Designing a minibinder against RGS13

The target is RGS13 from Acrasis kona, possibly just one domain of the protein.

Target sequence: MTTHRSRSNCIVGRTAIPPLEIMHIIEHPSLVHSLLKLSQQMHSEEYILLLIDIHDYHNSDAYQRLEKASFIYRTYIHPMSPMDVGVSQKTRRDIQRKIFEEEGILSRNVFSELECEVIRCTDDMLSKFKSHPVCVEITNQRMASIGNH

Starting binder sequence: MSLREILKKLFLSDPFEEFLDYAKSVIEENPGSEESIILQKLLNSPSFQRYFRIASGRRRSYFDDEEE

Predicted structure:
């Protein structure tokens, strides 16, 4: 009697067993907290922190953009940054120019190309996150809650 | 000096300690100046406090609305 109903109630906008995309995880506090813990164990926390900060930047008011972008640059992009993500020199110079040398209101999308590069760097981490016991437990708890158990 | 010029000076410096020394000296020597006021506001901003925690080796903590 229990057939059918369990998986058909998956989250709106996803397949019956939703794939865990990095942007989806970043938007959900409970998932992002668990992903951060895994990333720290894998010594790759800088990628996740950067994606969180780019998301916050993207959602910020125009008056906050210059300050936020400058701190993103200094934290993750500058050659001497404490959490250097290892971007190419071209990417580094392009972002530096956009933030510090061009006039006008800084674009909401100044980090879009960097974001794409960093997301690709998280593919292995995301694969492990899906199978890591912490992620499996959280996913099972959410599936059980949605499945009405 | 404009906010953009201050941020450029701050964030293209090597090492970061040079910026902190610069900012402290401006604040101490010219506390009422426009640059000093901008620097004080910047050093007390959430963005700076987040950067400082990261640079000092602190992990991201429960202070997600931190402010303060």
């Amino acid at each position: 009697m229990t057939t059918h109903r369990s998986r058909s109630n998956c989250i709106v906008g996803r397949t019956a067993i939703p794939p865990l995309e990095i942007m989806h995880i970043i938007e959900h506090p409970s998932l992002v907290h668990s992903l951060l813990k895994l990333s720290q164990q894998m010594h790759s926390e800088e990628y996740i922190l950067l994606l969180i900060d780019i998301h916050d930047y993207h959602n910020s008011d125009a008056y906050q953009r210059l300050e936020k972008a400058s701190f993103i640059y200094r934290t993750y992009i500058h050659p001497m940054s404490p959490m250097d993500v290892g971007v190419s020199q071209k990417t580094r110079r392009d972002i530096q120019r956009k933030i510090f040398e061009e006039e006008g209101i800084l674009s909401r999308n100044v980090f879009s190309e960097l974001e794409c590069e960093v997301i690709r760097c998280t593919d292995d981490m995301l694969s492990k996150f899906k199978s890591h016991p912490v992620c499996v437990e959280i996913t099972n708890q959410r599936m059980a809650s949605i499945g009405n158990h | 000096m404009s906010l953009r010029e201050i941020l450029k000076k701050l964030f293209l410096s090597d090492p970061f300690e040079e910026f902190l020394d610069y900012a402290k000296s401006v604040i101490e020597e010219n506390p009422g100046s426009e640059e000093s006021i901008i620097l004080q506001k910047l050093l007390n901003s959430p963005s700076f406090q987040r950067y400082f925690r990261i640079a000092s080796g602190r992990r991201r903590s429960y202070f997600d609305d931190e402010e303060e």

All structures and effects on binding here are computed predictions, plausible but never measured.

Q: With the starting binder as the baseline, what do S47F and Y51Q do?

A: The design ranks far worse, and both changes are dropped. In the binder's fourth helix, S47 touches target F71, while Y51 lies against target F71, R74, T75 and P82. The variant cannot be placed reliably. Losing the tyrosine ring or crowding position 47 could each be responsible.

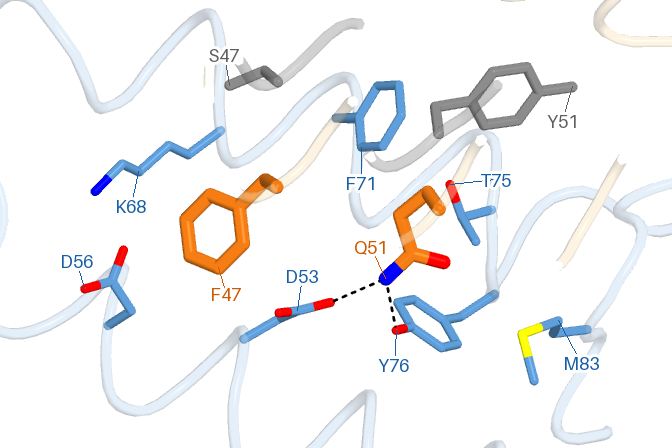
Y51Q and S47F near target F71, T75 and Y76, with old side chains gray, new ones orange and target residues blue. The close-ups each come from a single predicted structure, whose polar contacts are dashed; a bond that most other predictions lack is treated as absent in the text.

Q: What happens with F11V in the binder's first helix?

A: The modelled interaction gets much stronger, and this becomes the baseline. F11 sits against target S70, F71, R74 and F100. Valine keeps S70 and F100, adds Y73, and hydrogen-bonds to R74 through its backbone. Binder L10 and F16 also gain contact with R74, though binder L42 loses target E67. The smaller hydrophobic side chain probably lets the helix settle closer.

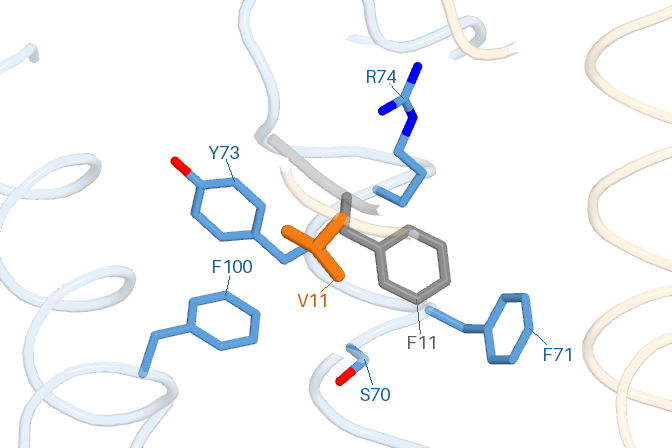
F11V among target S70, F71, Y73, R74 and F100.

Q: How does the binder respond to L7G and I54H?

A: It ranks far worse, so the baseline stays. L7 in the first helix covers target L66, E67 and S70, and I54 in the fourth covers target T75, P82 and M83. No dependable binding arrangement emerges. Glycine removes a side chain and tends to loosen helices, while histidine brings polarity to a largely nonpolar patch; either could hurt.

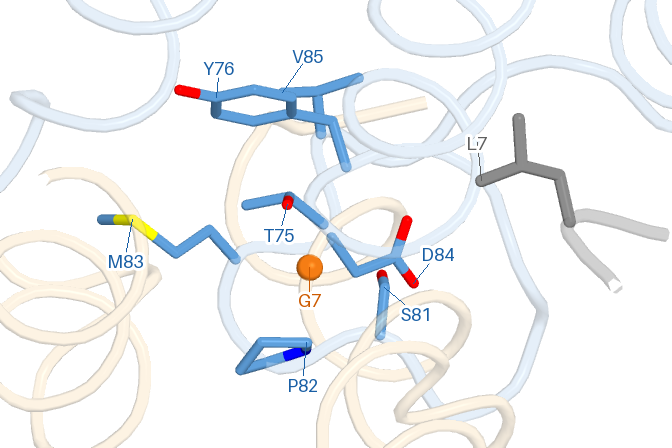
The L7G variant laid onto the earlier pose, with target T75, Y76, P82 and M83 drawn.

Q: What about L10I together with A55K?

A: This step ranks much worse and is discarded. Binder L10, in the first helix, rests on target F71 and R74 and makes a backbone hydrogen bond to R74; isoleucine only grazes them. In the fourth helix, the contact between A55 and target P82 fades with lysine. Branching near the backbone may suit position 10 poorly, but the lysine could share the blame.

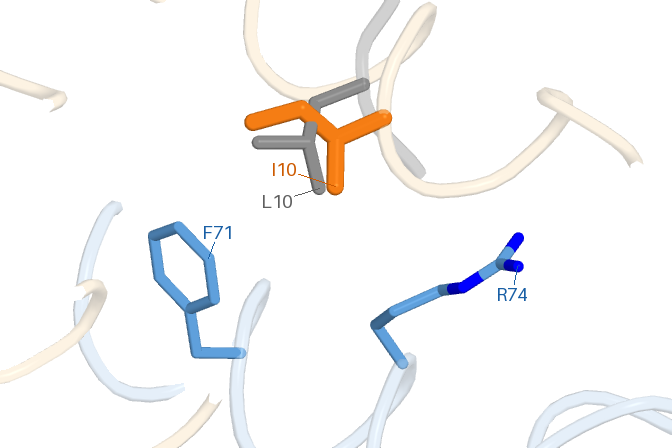
L10I beside target F71 and R74.

Q: How do L10Y and S47K fare?

A: The predicted interaction weakens, and neither is kept. Binder Y10 retains its contact and backbone bond with target R74 but trades F71 for S70. Binder K47 still touches target F71, reaches K68 and forms salt bridges with D53 and D56. Those new charge pairs are not enough to put the variant ahead.

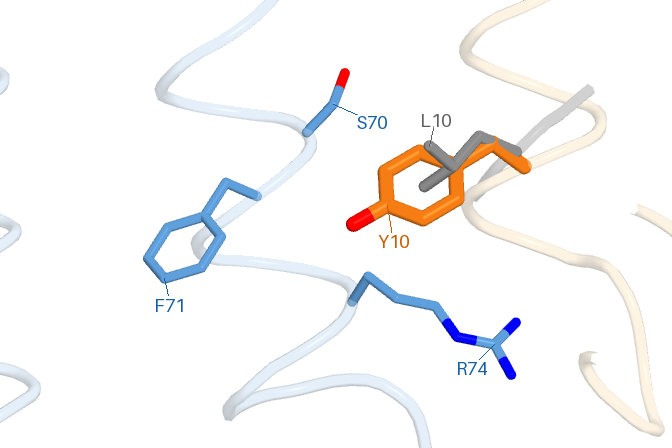
L10Y with target S70, F71 and R74.

Q: What follows from L10F and E67L?

A: The design ranks better, and both changes enter the baseline. Binder F10 holds the same partners as leucine, target F71 and R74, including the backbone bond. Its ring may fit well against the aromatic F71 and the flat, charged end of arginine. Binder position 67, at the end of the fourth helix, goes from brushing target K37 to having no lasting contact, and binder F16 loosens from R74. Neither change is tested alone, so the credit cannot be divided.

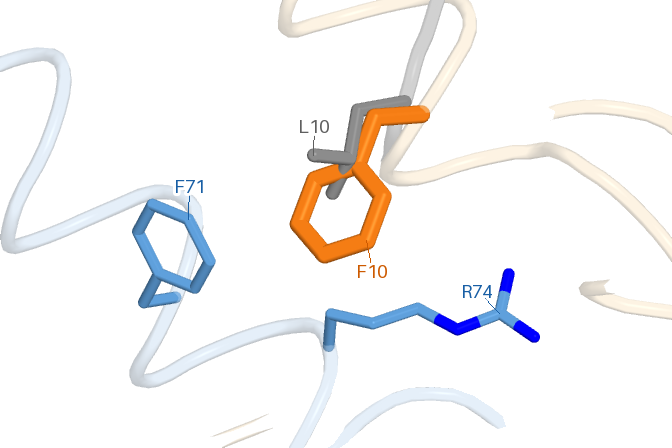
L10F next to target F71 and R74.

Q: Where do D14E and Y62R lead?

A: To a far worse ranking, leaving the baseline as it is. Binder D14, in the loop after the first helix, only skims target M80, and Y62 in the fourth helix has no regular partner on the target. Yet the variant has no trustworthy placement, which such sparse contacts do not explain.

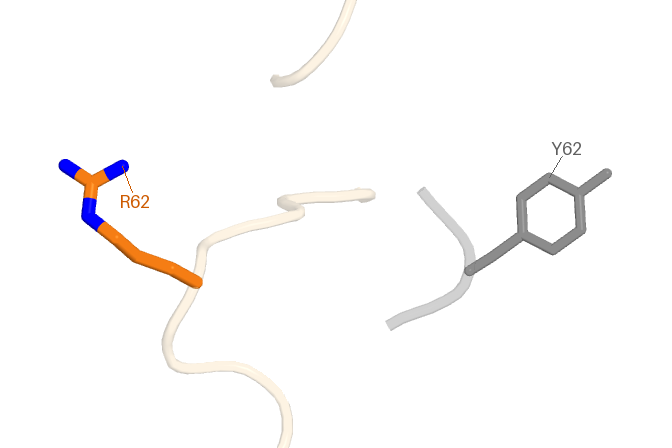
Y62R laid onto the earlier pose, with no target residue close enough to draw.

Q: What is the effect of S47H and Y51F?

A: The modelled interaction becomes much weaker, and the pair is set aside. In the baseline, binder S47 meets target F71, and Y51 hydrogen-bonds to R74 while lying against it and F71, T75 and P82. The variant's position on the target is uncertain. A missing hydroxyl at 51 or extra bulk at 47 might be the cause.

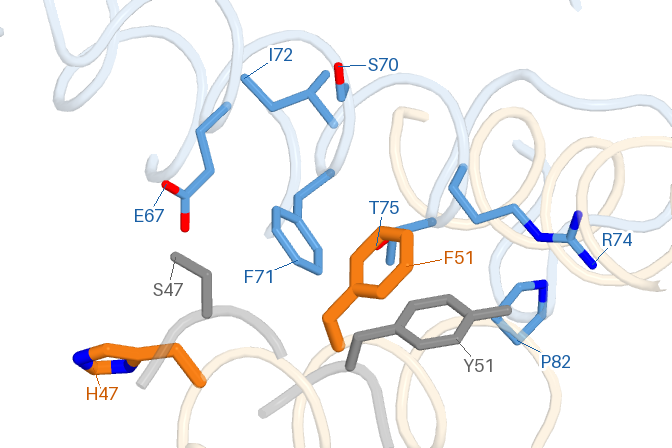
Y51F and S47H laid onto the earlier pose, near target F71, R74, T75 and P82.

Q: How does pairing K8M with I54V turn out?

A: It ranks worse and is not adopted. In the binder's first helix, methionine touches target F100 just as lysine does. The shorter valine at 54 keeps target P82 and M83 but loses T75, and binder V11 and Y51 both lose their hydrogen bonds to target R74. Isoleucine's extra carbon may help seat the binder, although K8M could also contribute.

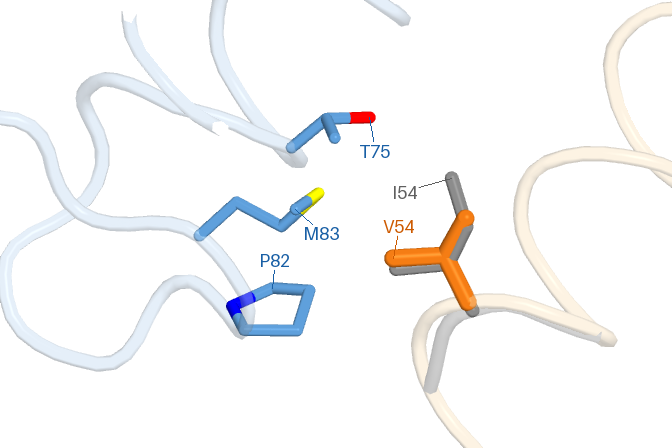
I54V facing target T75, P82 and M83.

Q: What does R58A do?

A: The ranking stays about level, and the baseline keeps arginine. From the binder's fourth helix, R58 leans on target P82 and hydrogen-bonds to its backbone. Alanine gives up both, which suggests they add little.

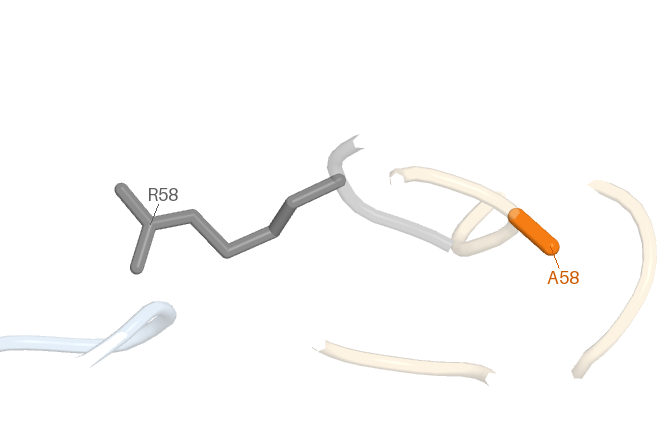
R58A with the old binder laid onto the new pose and no target residue near enough to draw.

Q: What happens with Y51F alone?

A: The design ranks far worse, so tyrosine stays. The change removes only the hydroxyl from the binder ring that meets target F71, R74, T75 and P82, yet no reliable complex is predicted. The hydrogen bond to R74 may help fix the pose in this sequence. The result also shows that the earlier pair's decline need not involve S47H.

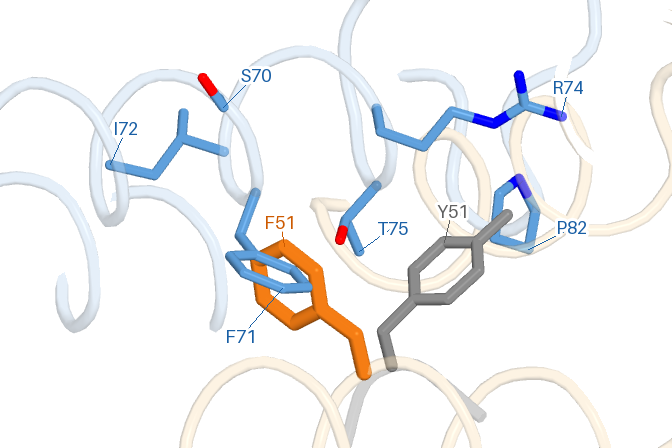
Y51F laid onto the earlier pose, among target F71, R74, T75 and P82.

Q: And Y51F combined with E66L?

A: The predicted interaction is about unchanged, and the baseline stands. Binder F51 keeps the tyrosine's neighbors without its hydrogen bond. Binder V11 loses its bond to target R74, while binder L7 gains target F100, and binder S13 and D14 engage target H78. Position 66, in the binder's fourth helix, has no persistent target contact with either residue, so the contacts do not explain how E66L offsets Y51F. The hydroxyl's importance appears to depend on the rest of the sequence.

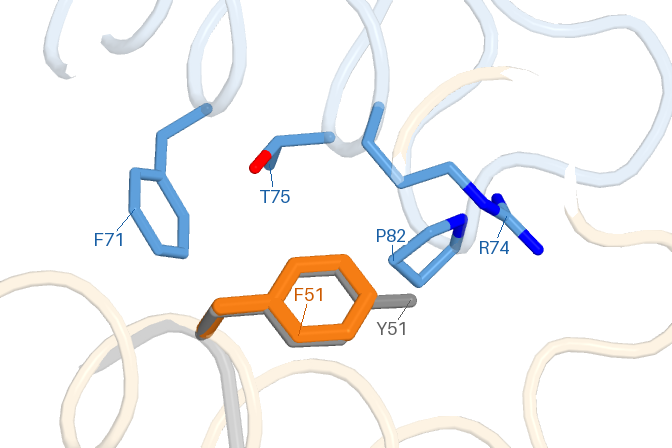
Y51F with target F71, R74, T75 and P82.

Q: What comes of V11T and F16D?

A: The variant ranks worse and is left behind. Threonine at binder position 11 keeps target S70 and F100 but loses Y73 and the backbone bond to R74. In the binder's second helix, D16 forms a salt bridge with R74, which F16 only brushes, while binder Y51 loses its bond to that arginine. Threonine's polarity may suit the site less well than valine, or the aspartate may draw R74 away from other partners.

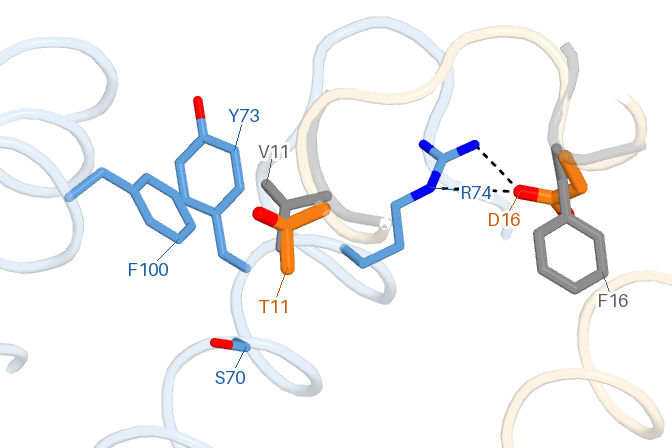
V11T and F16D around target S70, Y73, R74 and F100.

Q: How does the design do with F10Y and L12M?

A: Its modelled interaction gets much weaker, and both changes are rejected. Binder Y10 again keeps target R74 but exchanges F71 for S70. In the same helix, M12 settles against target H78, where leucine lightly touches R74, H78 and Q96. Binder L42 and F48 also lose target F71, though binder R50 gains it. Tyrosine at 10 may disturb the packing around F71, but it is never tried without a second change.

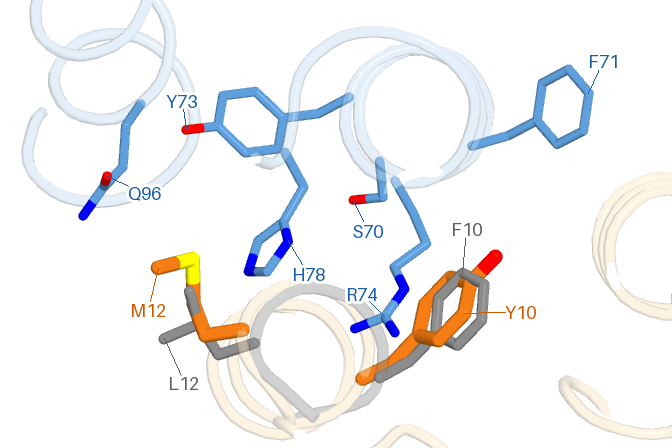
F10Y and L12M near target S70, F71, R74, H78 and Q96.

Q: What does D14E do by itself?

A: It ranks far worse, and aspartate remains. The binder loop keeps its charge and gains a single carbon, yet the complex can no longer be modelled with confidence. The faint contact with target M80 does not account for this; aspartate may instead help shape the loop. This change could be enough to explain the earlier result with Y62R.

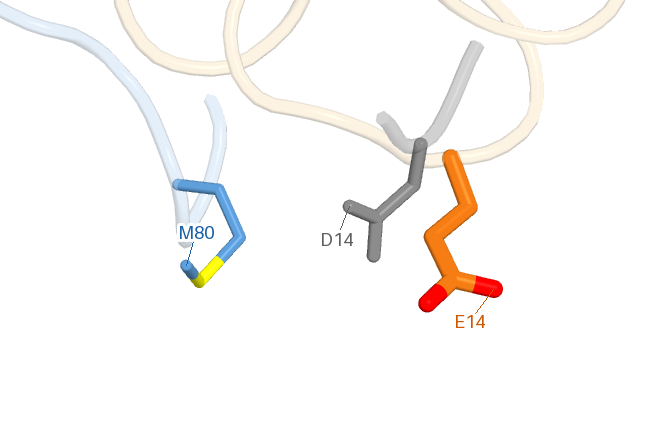
D14E laid onto the earlier pose beside target M80.

Q: What about L7I and L12I?

A: Together they rank much worse, and the baseline keeps both leucines. Binder I7 holds target L66 but loses E67 and S70. Binder I12 stays at the fringe, grazing target R74 and H78 and no longer Q96. The larger contact loss is at 7, suggesting that leucine's shape matters there, though the two changes are not separated.

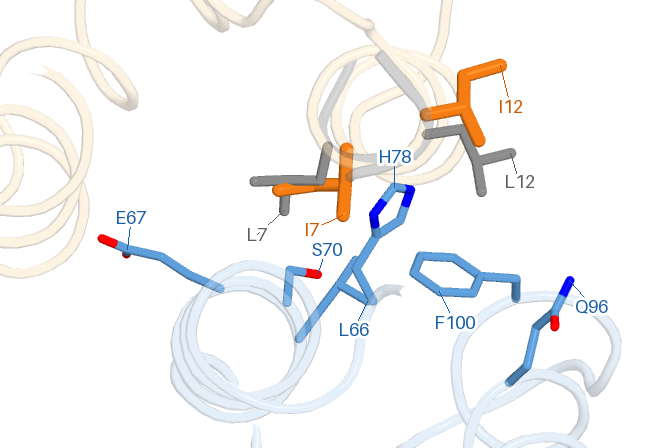
L7I and L12I with target L66, E67, S70, H78, Q96 and F100.

Q: How do R50Q and R58F affect the design?

A: It ranks about the same, and the baseline is retained. In the binder's fourth helix, Q50 gives up a salt bridge to target D53 and a hydrogen bond to Y76, and F58 leaves target P82. Binder I54 also loses target T75. New salt bridges, from binder K8 to target E101 and binder R59 to target E45, may compensate, as may binder R60 resting on target L49.

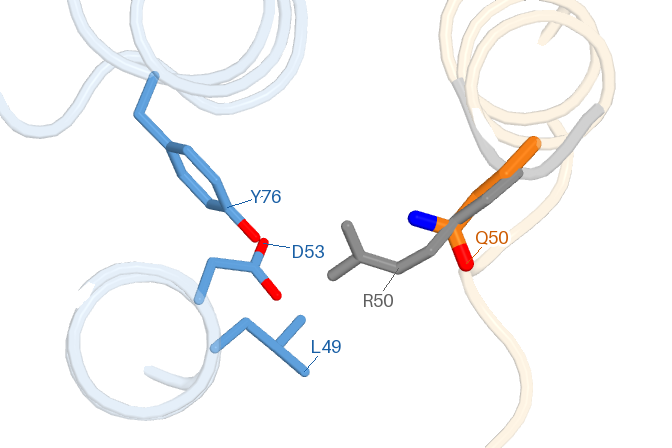
R50Q near target L49, D53 and Y76.

Q: Which design ranks best overall?

A: The one carrying L10F, F11V and E67L. It ranks far above the start and has a confidently predicted interface.

Final binder sequence: MSLREILKKFVLSDPFEEFLDYAKSVIEENPGSEESIILQKLLNSPSFQRYFRIASGRRRSYFDDELE

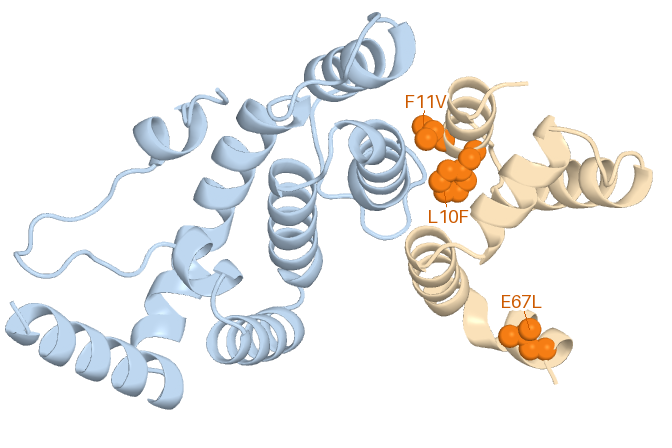
The final complex, with the target pale blue, the binder pale orange and side chains that differ from the start as orange spheres.

Q: What does this target want from a binder?

A: The predictions favor hydrophobic cover around target F71 and hydrogen bonds to target R74. Binder F10, L42, S47, F48 and Y51 gather around F71, while F10, V11, S13 and Y51 bond to R74.

The clearest preference is for compact, nonpolar valine over phenylalanine at binder position 11, facing target S70, Y73 and F100. Evidence from paired changes favors phenylalanine at 10, leucine at 7 against target L66, E67 and S70, and isoleucine at 54 against target T75, P82 and M83. Tyrosine is the safer choice at 51, since phenylalanine holds level only alongside E66L. The binder's arginines at 50 and 58 appear replaceable.

The predictions argue against glutamate at binder position 14 and, less firmly, against tyrosine or isoleucine at 10, threonine at 11 and larger side chains at 47. Added salt bridges bring no predicted gain in these variants, so close fit around target F71 and R74 looks the better priority.